Designing a nanobody against a Tol-pal thioesterase

How does a binder grip a patch of beta strands where acidic side chains lie beside hydrophobic ones? Covering nonpolar surface is generally favorable, but a carboxylate stripped of water needs a new partner. That is the problem at this site on the Tol-pal system-associated acyl-CoA thioesterase from Alphaproteobacteria.

The target sequence is: MLHRFECRVYYDEVDFGGIVYYANYLKYIERARTEYVRDLGVDQTVLKDQGLVFAVKKLDADYLRPAKFDDVIRVETGLSAVTGARFFMEQNIWRKDEHLFACAVTIVCLTDLGKPARIPAEIRRKLQKNCA

The starting nanobody is: QVQLVETGGGLVQAGGSLRLSCAASGSTFSIYTMGWFRQAPGKEREFVATITASGWFTYYADSVKGRFTISRDNGKNMVYLQMHSLKPEDTAIYYCAASQSFRGTRISGVDYWGQGTQVTVSS

Computed backbone of the complex, before any changes:
């Protein structure tokens, strides 16, 4: 089932024309991913204590229509695949029924030194259980 | 290498329904966003519907929203386009397409095309 996260577009996220600056879409989907993994019972502070972090490796994004100041937007997130060191998500942003943004995201598990590491087994199991 | 074969085209009266099928062969079907495009005589090929590799998301051209439904069966390597409330304007050759791009809605992003199947909607 797709995860849903709502937020409001605030004034500091828009440019002079009143539309969201393109980089801020990445913040919206990041917040949605944070809440998604939290809802799966993944505690990222425990991951950090083990010297590990999740980082974005790749994004494939389409900007379809602008979000505007004071819009309420909905981020939909689905987990499409999980490997030993990576997981892949598909994320879309909507305003009501209007499609604003689409993104495929690759996330990698890294050590403190920035090297690829295996996702801990407990966490990988939780991700796999919710994978398409 | 992916090979795509469409079936299910034909002649139907306005208001009718058809279901198109696309059989894919070759390895790695499950990594592709799959879709349907169409080309009417004298017009450019246009996006109709796509479905992501995972099946989480579908995308539709405005002209077909609410009337067409795309689906996929990764176990059988099949993609379907269920068409309802057909109009003469839907008359075209319908092509199955496979793309590694996420939304798969642009012709330039299509990696593999089928041979096409004719749909003719009479008034």
């Amino acid at each position: 089932m797709l995860h849903r996260f709502e937020c409001r577009v605030y004034y500091d996220e828009v440019d002079f024309g009143g539309i969201v600056y393109y980089a801020n879409y990445l913040k919206y989907i990041e917040r949605a991913r944070t809440e998604y993994v939290r809802d799966l019972g993944v505690d990222q502070t425990v991951l950090k204590d083990q010297g590990l972090v999740f980082a974005v490796k790749k994004l494939d994004a389409d900007y379809l229509r602008p979000a505007k100041f004071d819009d309420v937007i909905r981020v939909e997130t689905g987990l499409s695949a999980v490997t030993g060191a990576r997981f892949f998500m598909e994320q879309n942003i909507w305003r009501k029924d209007e499609h604003l943004f689409a993104c495929a995201v690759t996330i990698v598990c890294l050590t403190d030194l920035g090297k690829p590491a295996r996702i801990p087994a407990e966490i990988r199991r939780k991700l796999q259980k919710n994978c398409a | 290498q992916v090979q795509l074969v469409e079936t299910g085209g034909g002649l139907v009266q306005a208001g009718g329904s058809l279901r198109l099928s696309c059989a894919a062969s070759g390895s790695t079907f499950s990594i592709y966003t799959m879709g349907w495009f169409r080309q009417a005589p004298g017009k450019e090929r246009e996006f109709v519907a796509t479905i992501t590799a995972s099946g989480w998301f579908t995308y539709y051209a405005d002209s077909v929203k609410g009337r067409f439904t795309i689906s996929r069966d990764n176990g059988k390597n099949m993609v379907y386009l269920q068409m309802h409330s057909l109009k003469p304007e839907d008359t075209a050759i319908y092509y199955c397409a496979a793309s590694q791009s996420f939304r798969g809605t642009r012709i330039s992003g299509v990696d593999y095309w089928g041979q096409g199947t004719q749909v003719t909607v009479s008034s």

All structures here are computed, and outcomes are judged from their modelled interfaces rather than measured. Numbering runs sequentially along each chain, without an antibody scheme. Target residues are always identified as such; the rest are the nanobody's. Each round changes the binding loops, or CDRs, of the parent sequence, the best design so far.

What happens with S54->D in CDR2 and R103->T in CDR3? The design ranks worse, with no reliable pose. In the parent, S54 hydrogen-bonds to target E90 and R103 forms a salt bridge with target D62, so adding an acid and removing a base probably mismatches this surface.

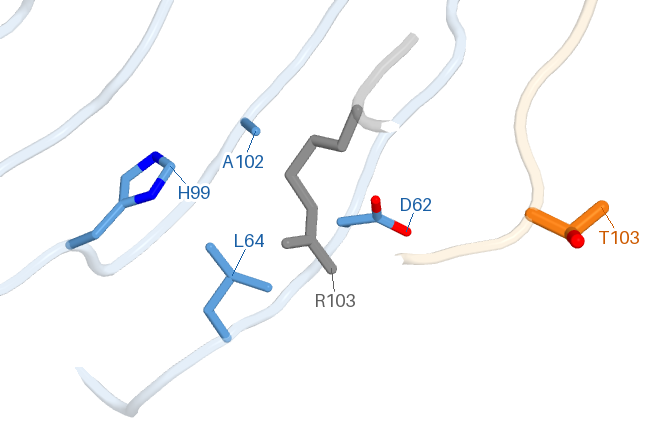
R103->T is overlaid on the earlier pose near target D62, L64 and A102, with the old side chain gray, the new orange and target residues blue. Here and below, any dashes link polar atoms that lie close in one sampled model; the discussion ignores those that don't recur across predictions.

How do the hydrophobic changes S54->V, F57->L, Y59->F and R103->W fare? They rank lower, and the model cannot place the nanobody confidently. They remove the groups that bond to target E90, N92 and D62, plus the ring lying against target L2 and E76. Any of these losses could matter.

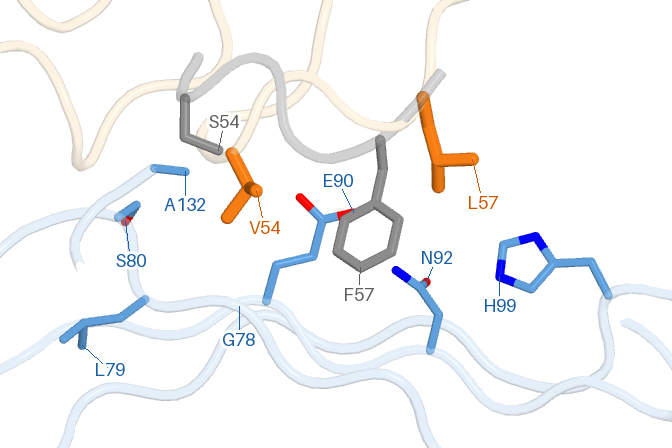
S54->V and F57->L are shown near target S80, E90 and N92.

What about W56->F and F57->I in CDR2, with Q100->E and R106->S in CDR3? Predicted binding is weaker, and the pose is uncertain. Neither Q100 nor R106 has a steady contact to lose, whereas W56 and F57 cover a patch around target L2, but the four effects cannot be separated.

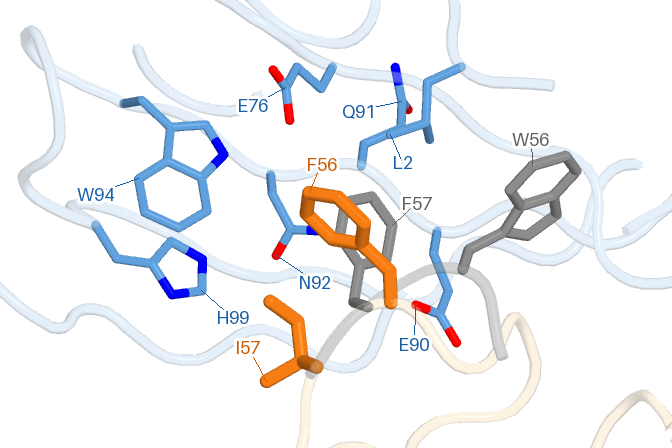
W56->F and F57->I appear beside target L2, E76 and N92.

Where does W56->F with S101->F leave the design? It ranks lower, without a dependable pose. S101 only grazes target D60, while W56 rests on target M1, L2, G78, L79 and A132 and hydrogen-bonds to the target L79 backbone. Phenylalanine, smaller and lacking the indole NH, may replace it poorly.

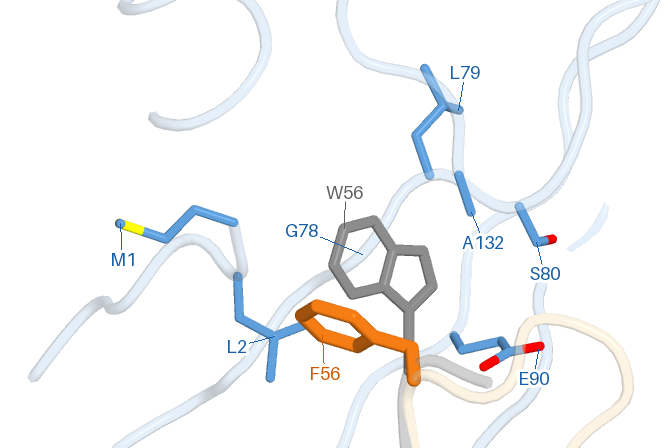
W56->F is overlaid on the earlier pose near target L2, G78 and L79.

Does Q100->E alone make a difference? By the model, it makes the nanobody less likely to bind. Q100 has no lasting contact and the variant has no trustworthy pose, so contacts do not explain this.

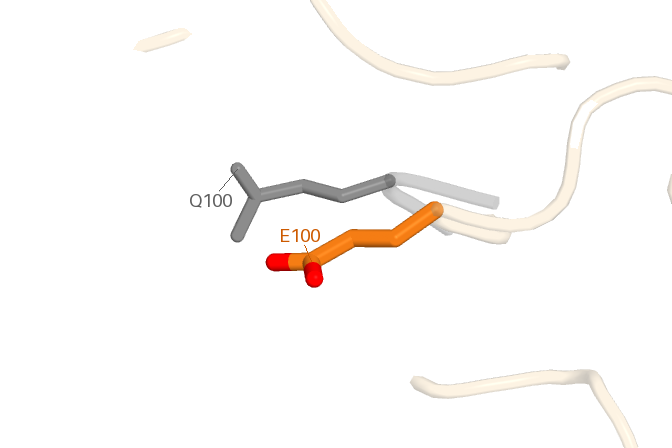
Q100->E is shown with no target residue close enough to draw.

What follows from S30->R in CDR1, together with S54->G, F57->Y and R106->D? The design ranks higher and becomes the parent sequence. R30 gains a hydrogen bond to the target S80 backbone, and Y57 gains one to target E76. The backbones of G54 and A53 now bond to target E90, perhaps because glycine lets the loop settle closer. W56 also meets target E90, while T52 stops packing there and Y59 loses its bond to target N92. Position 106 remains without steady contact, and no single change can take the credit.

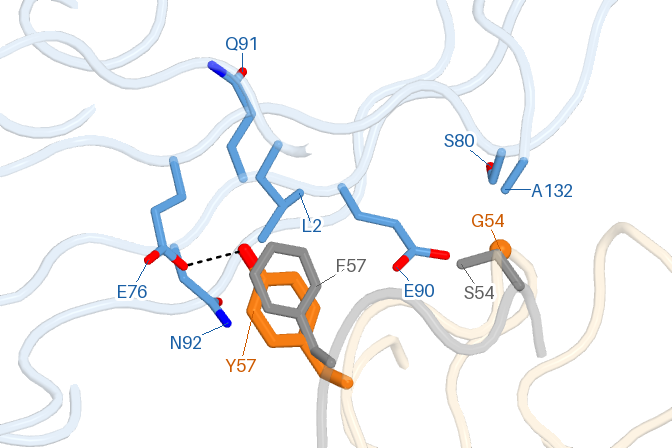
F57->Y and S54->G are shown with target E76, S80 and E90.

How does I31->L in CDR1 fare alongside the reversal Y57->F? The pair is predicted to bind better, and both carry forward. L31 loses isoleucine's contact with target F88, and F57 lies against target E76 without a hydrogen bond. The gain may arise nearby, where W56 packs against target L79 and Y59 regains its bond to target N92.

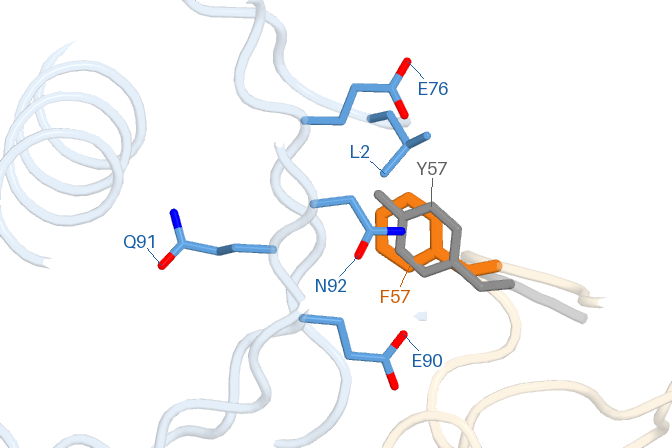
Y57->F appears among target L2, E76, E90 and N92.

What do W56->Q and F57->K do in CDR2? The design ranks far worse and has no convincing pose. Although lysine might complement target E76 or E90, flexible polar chains probably cannot replace the broad packing of the rings.

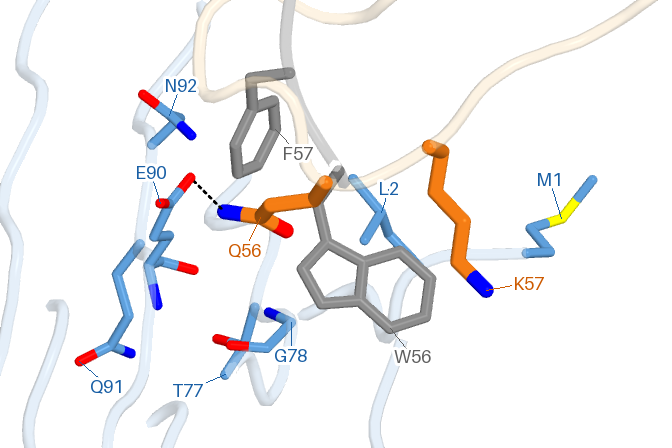
W56->Q and F57->K are shown near target L2, G78 and E90.

And two serines, A53->S and G54->S? Predicted binding is far weaker, with no settled placement. Both parent residues bond to target E90 through their backbones, an arrangement the added side-chain atoms may disturb.

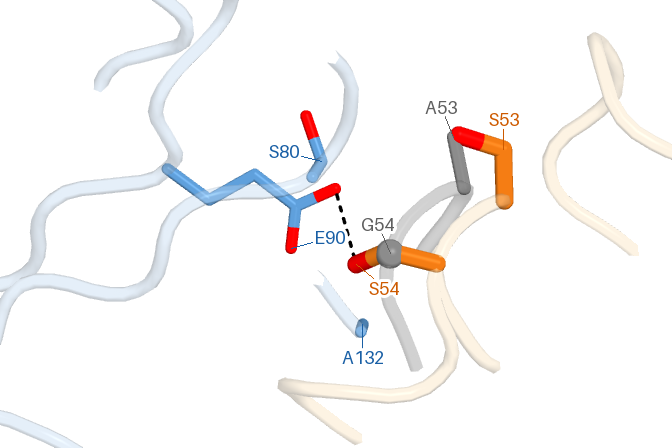
G54->S and A53->S appear near target S80, E90 and A132.

How does the model respond to F102->H in CDR3? The design ranks about the same, so the parent stays. Histidine keeps the backbone bond to target D60 and the packing against target E90, A102, C103 and A104. Its added hydrogen bond to the target C103 backbone may only repay the cost of burying a polar ring.

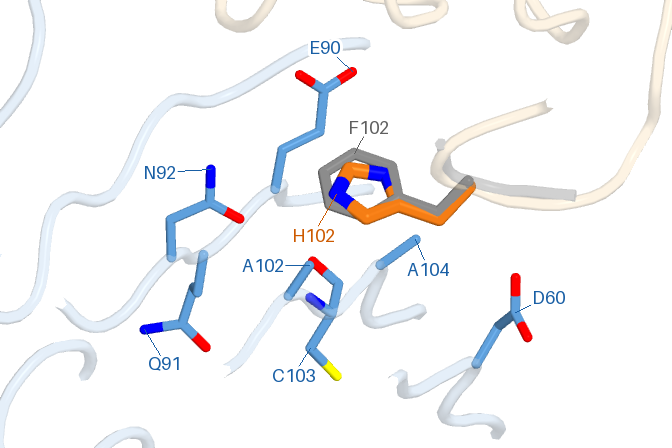
F102->H is shown with target D60, A102, C103 and A104.

What comes of combining A53->P, G54->V, S101->W and F102->L? The design ranks far lower, and its pose is unresolved. Proline lacks the backbone NH that A53 can offer target E90, which is one plausible cause. Extra bulk at 54, or at 101 beside target D60, may contribute.

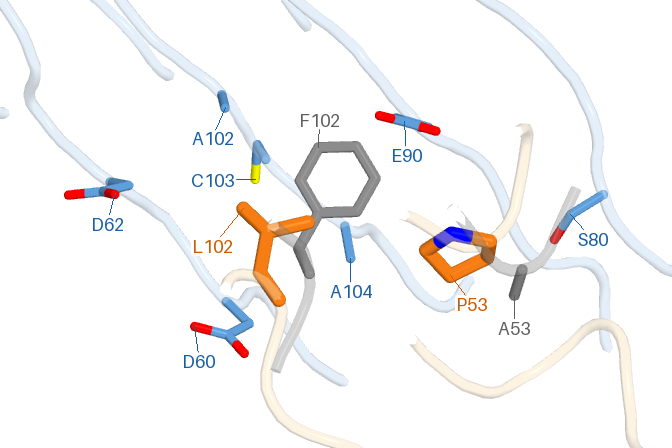
F102->L and A53->P appear with target D60, E90 and A102.

What about G54->T, Y59->N, S101->V and F102->V? This set is predicted to bind far worse, leaving no reliable contacts to read. A branched residue at 54 may crowd the approach to target E90, and N59 may fall short of target N92 and H99.

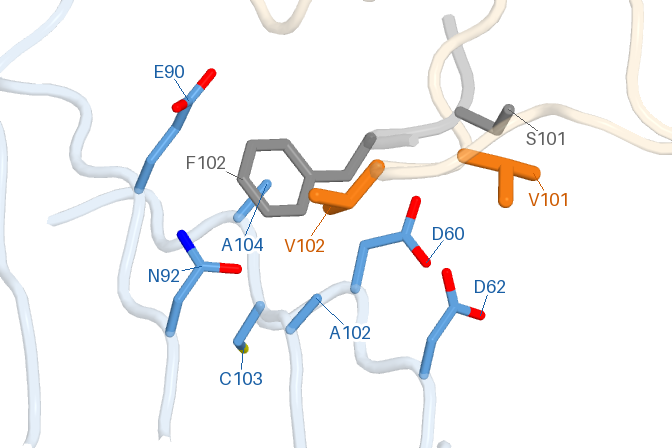
F102->V and S101->V are shown near target D60, D62 and C103.

What is the effect of R103->H alone? The design ranks far worse. Histidine still touches target L64 but loses the salt bridge to target D62 and the contact with target A102. Shorter and mostly neutral, it seems to lack both the reach and the charge.

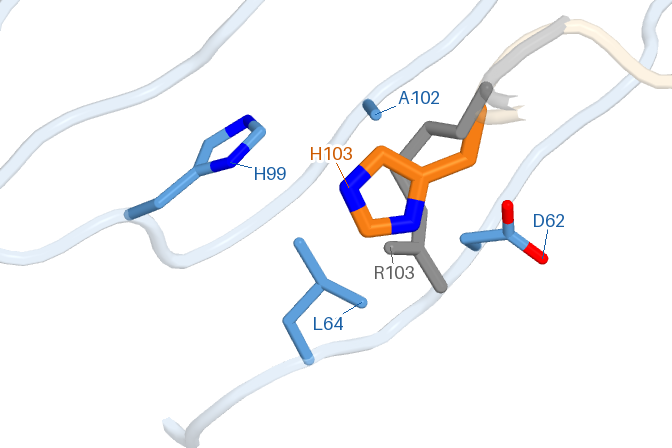
R103->H appears beside target D62, L64 and A102.

Next door, what does F102->T do? It is predicted to bind more tightly and joins the parent sequence. Threonine keeps the backbone bond to target D60, leaves target E90, nestles against target D60 and D62, and hydrogen-bonds to the target A104 backbone. A compact polar residue apparently suits these strands better than a ring.

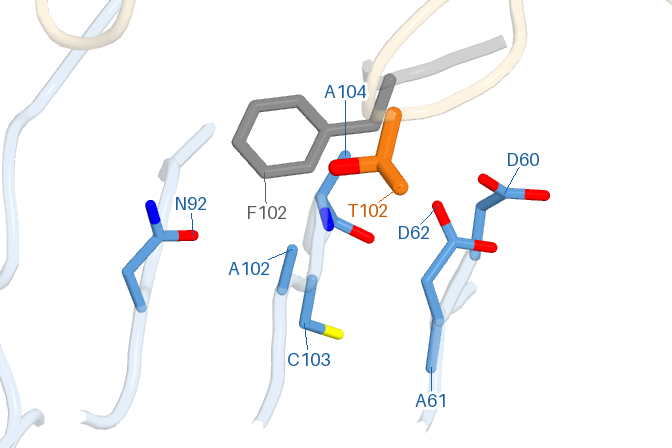
F102->T is shown among target D60, D62, C103 and A104.

Back in CDR2, how does G54->L fare? It ranks far lower, and the model finds no firm pose. With no other change involved, this suggests there is little room for bulk where the G54 backbone meets target E90.

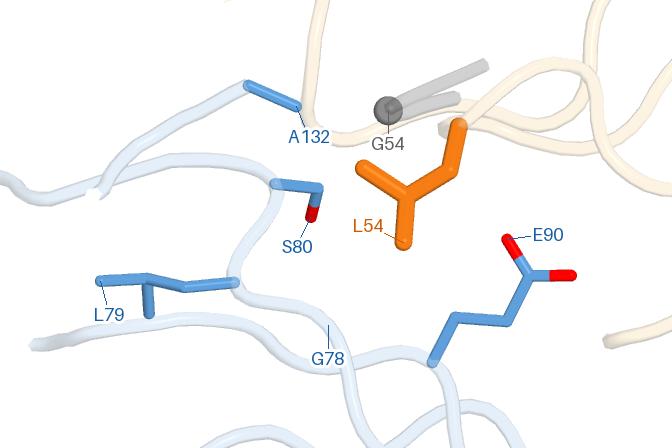
G54->L appears near target L79, S80 and E90.

What happens with L31->E, G54->S, W56->Y and Y59->F? Modelled binding is far weaker. E31 loses the contact with target F88 that L31 makes in this parent. Y56 bonds to the backbone of target M1 instead of L79 and no longer packs against target L79 or E90. F59 keeps target H99 but cannot bond to target N92. S54 adds contacts with target S80 and E90, evidently without compensating.

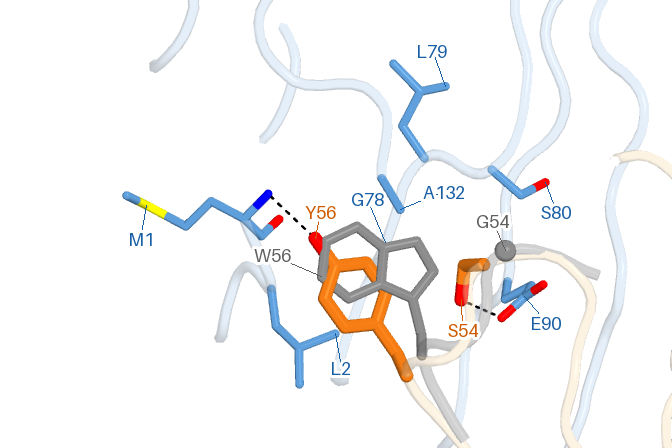
W56->Y and G54->S are shown with target M1, L79, S80 and E90.

How about Y59->D by itself? The nanobody is far less likely to bind, by the model. Aspartate loses tyrosine's hold on target N92 and H99, and the salt bridge from R103 to target D62 also disappears, suggesting that the disturbance spreads between loops.

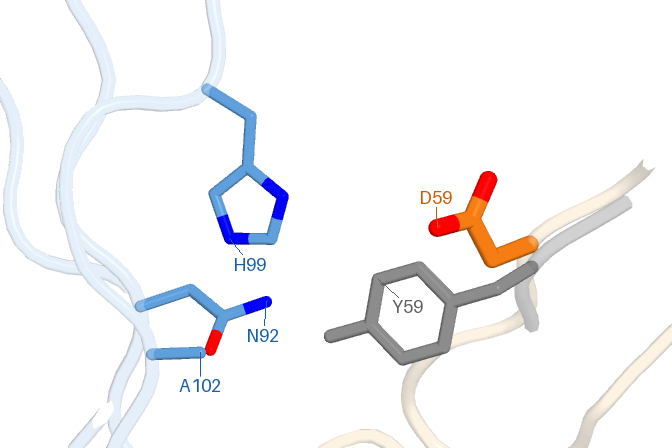
Y59->D appears near target N92, H99 and A102.

What do L31->I, F57->Y, Q100->E and the CDR3 change D111->N do together? They rank higher and are kept. I31 maintains contact with target F88. Y57 trades packing on target L2 and E90 for target W94 and a hydrogen bond to target E76. E100 forms a new salt bridge with target K58, while position 111 still has no steady partner. R30 and T102 gain bonds to the backbones of target A132 and C103, respectively, though W56 loses target M1 and its bond to target L79, and Y59 loses its bond to target N92. Since Q100->E alone ranks worse in the starting design, its value probably depends on context.

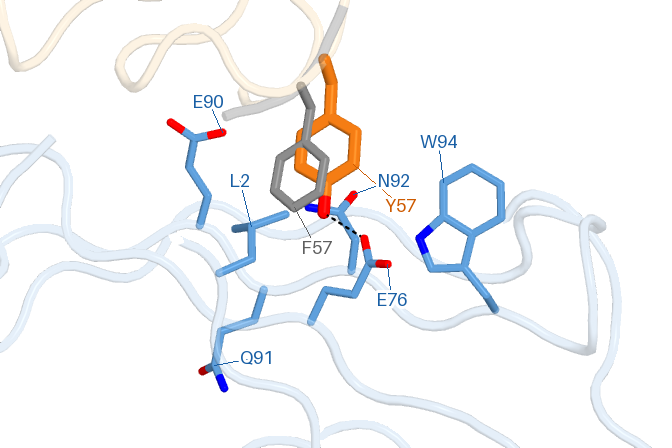
F57->Y is shown with target E76, N92 and W94.

That design is the best overall, ranking far better than the start, with a confidently predicted interface.

Its sequence is: QVQLVETGGGLVQAGGSLRLSCAASGSTFRIYTMGWFRQAPGKEREFVATITAGGWYTYYADSVKGRFTISRDNGKNMVYLQMHSLKPEDTAIYYCAASESTRGTDISGVNYWGQGTQVTVSS

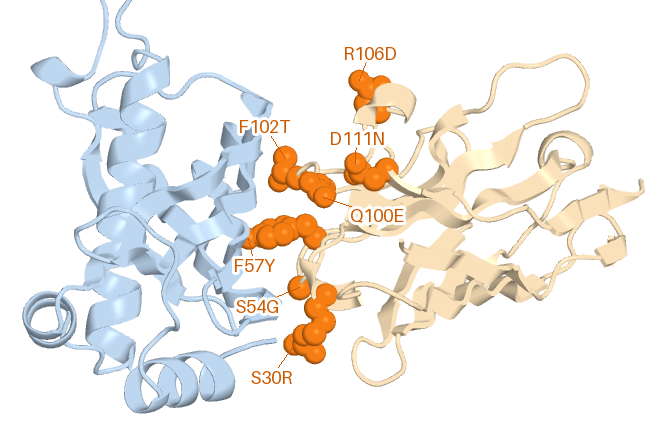
The final complex shows the target in pale blue and the nanobody in pale orange, with side chains that differ from the start as orange spheres.

The predictions favor a binder that gives this target's acids partners while covering the surface between them. In CDR2, that means T52 and the backbones of small residues, A53 and G54, around target E90, then tryptophan at 56, phenylalanine or tyrosine at 57, and tyrosine at 59. In CDR3, they favor compact, polar threonine at 102 and long, positive arginine at 103, facing target D62. In the final context, R30 bonds to target backbone, hydrophobic I31 covers target F88, and E100 pairs with target K58. The predictions argue against bulk at 54, replacing the rings at 56 and 57 with flexible polar chains, aspartate at 59, and losing the charge at 103.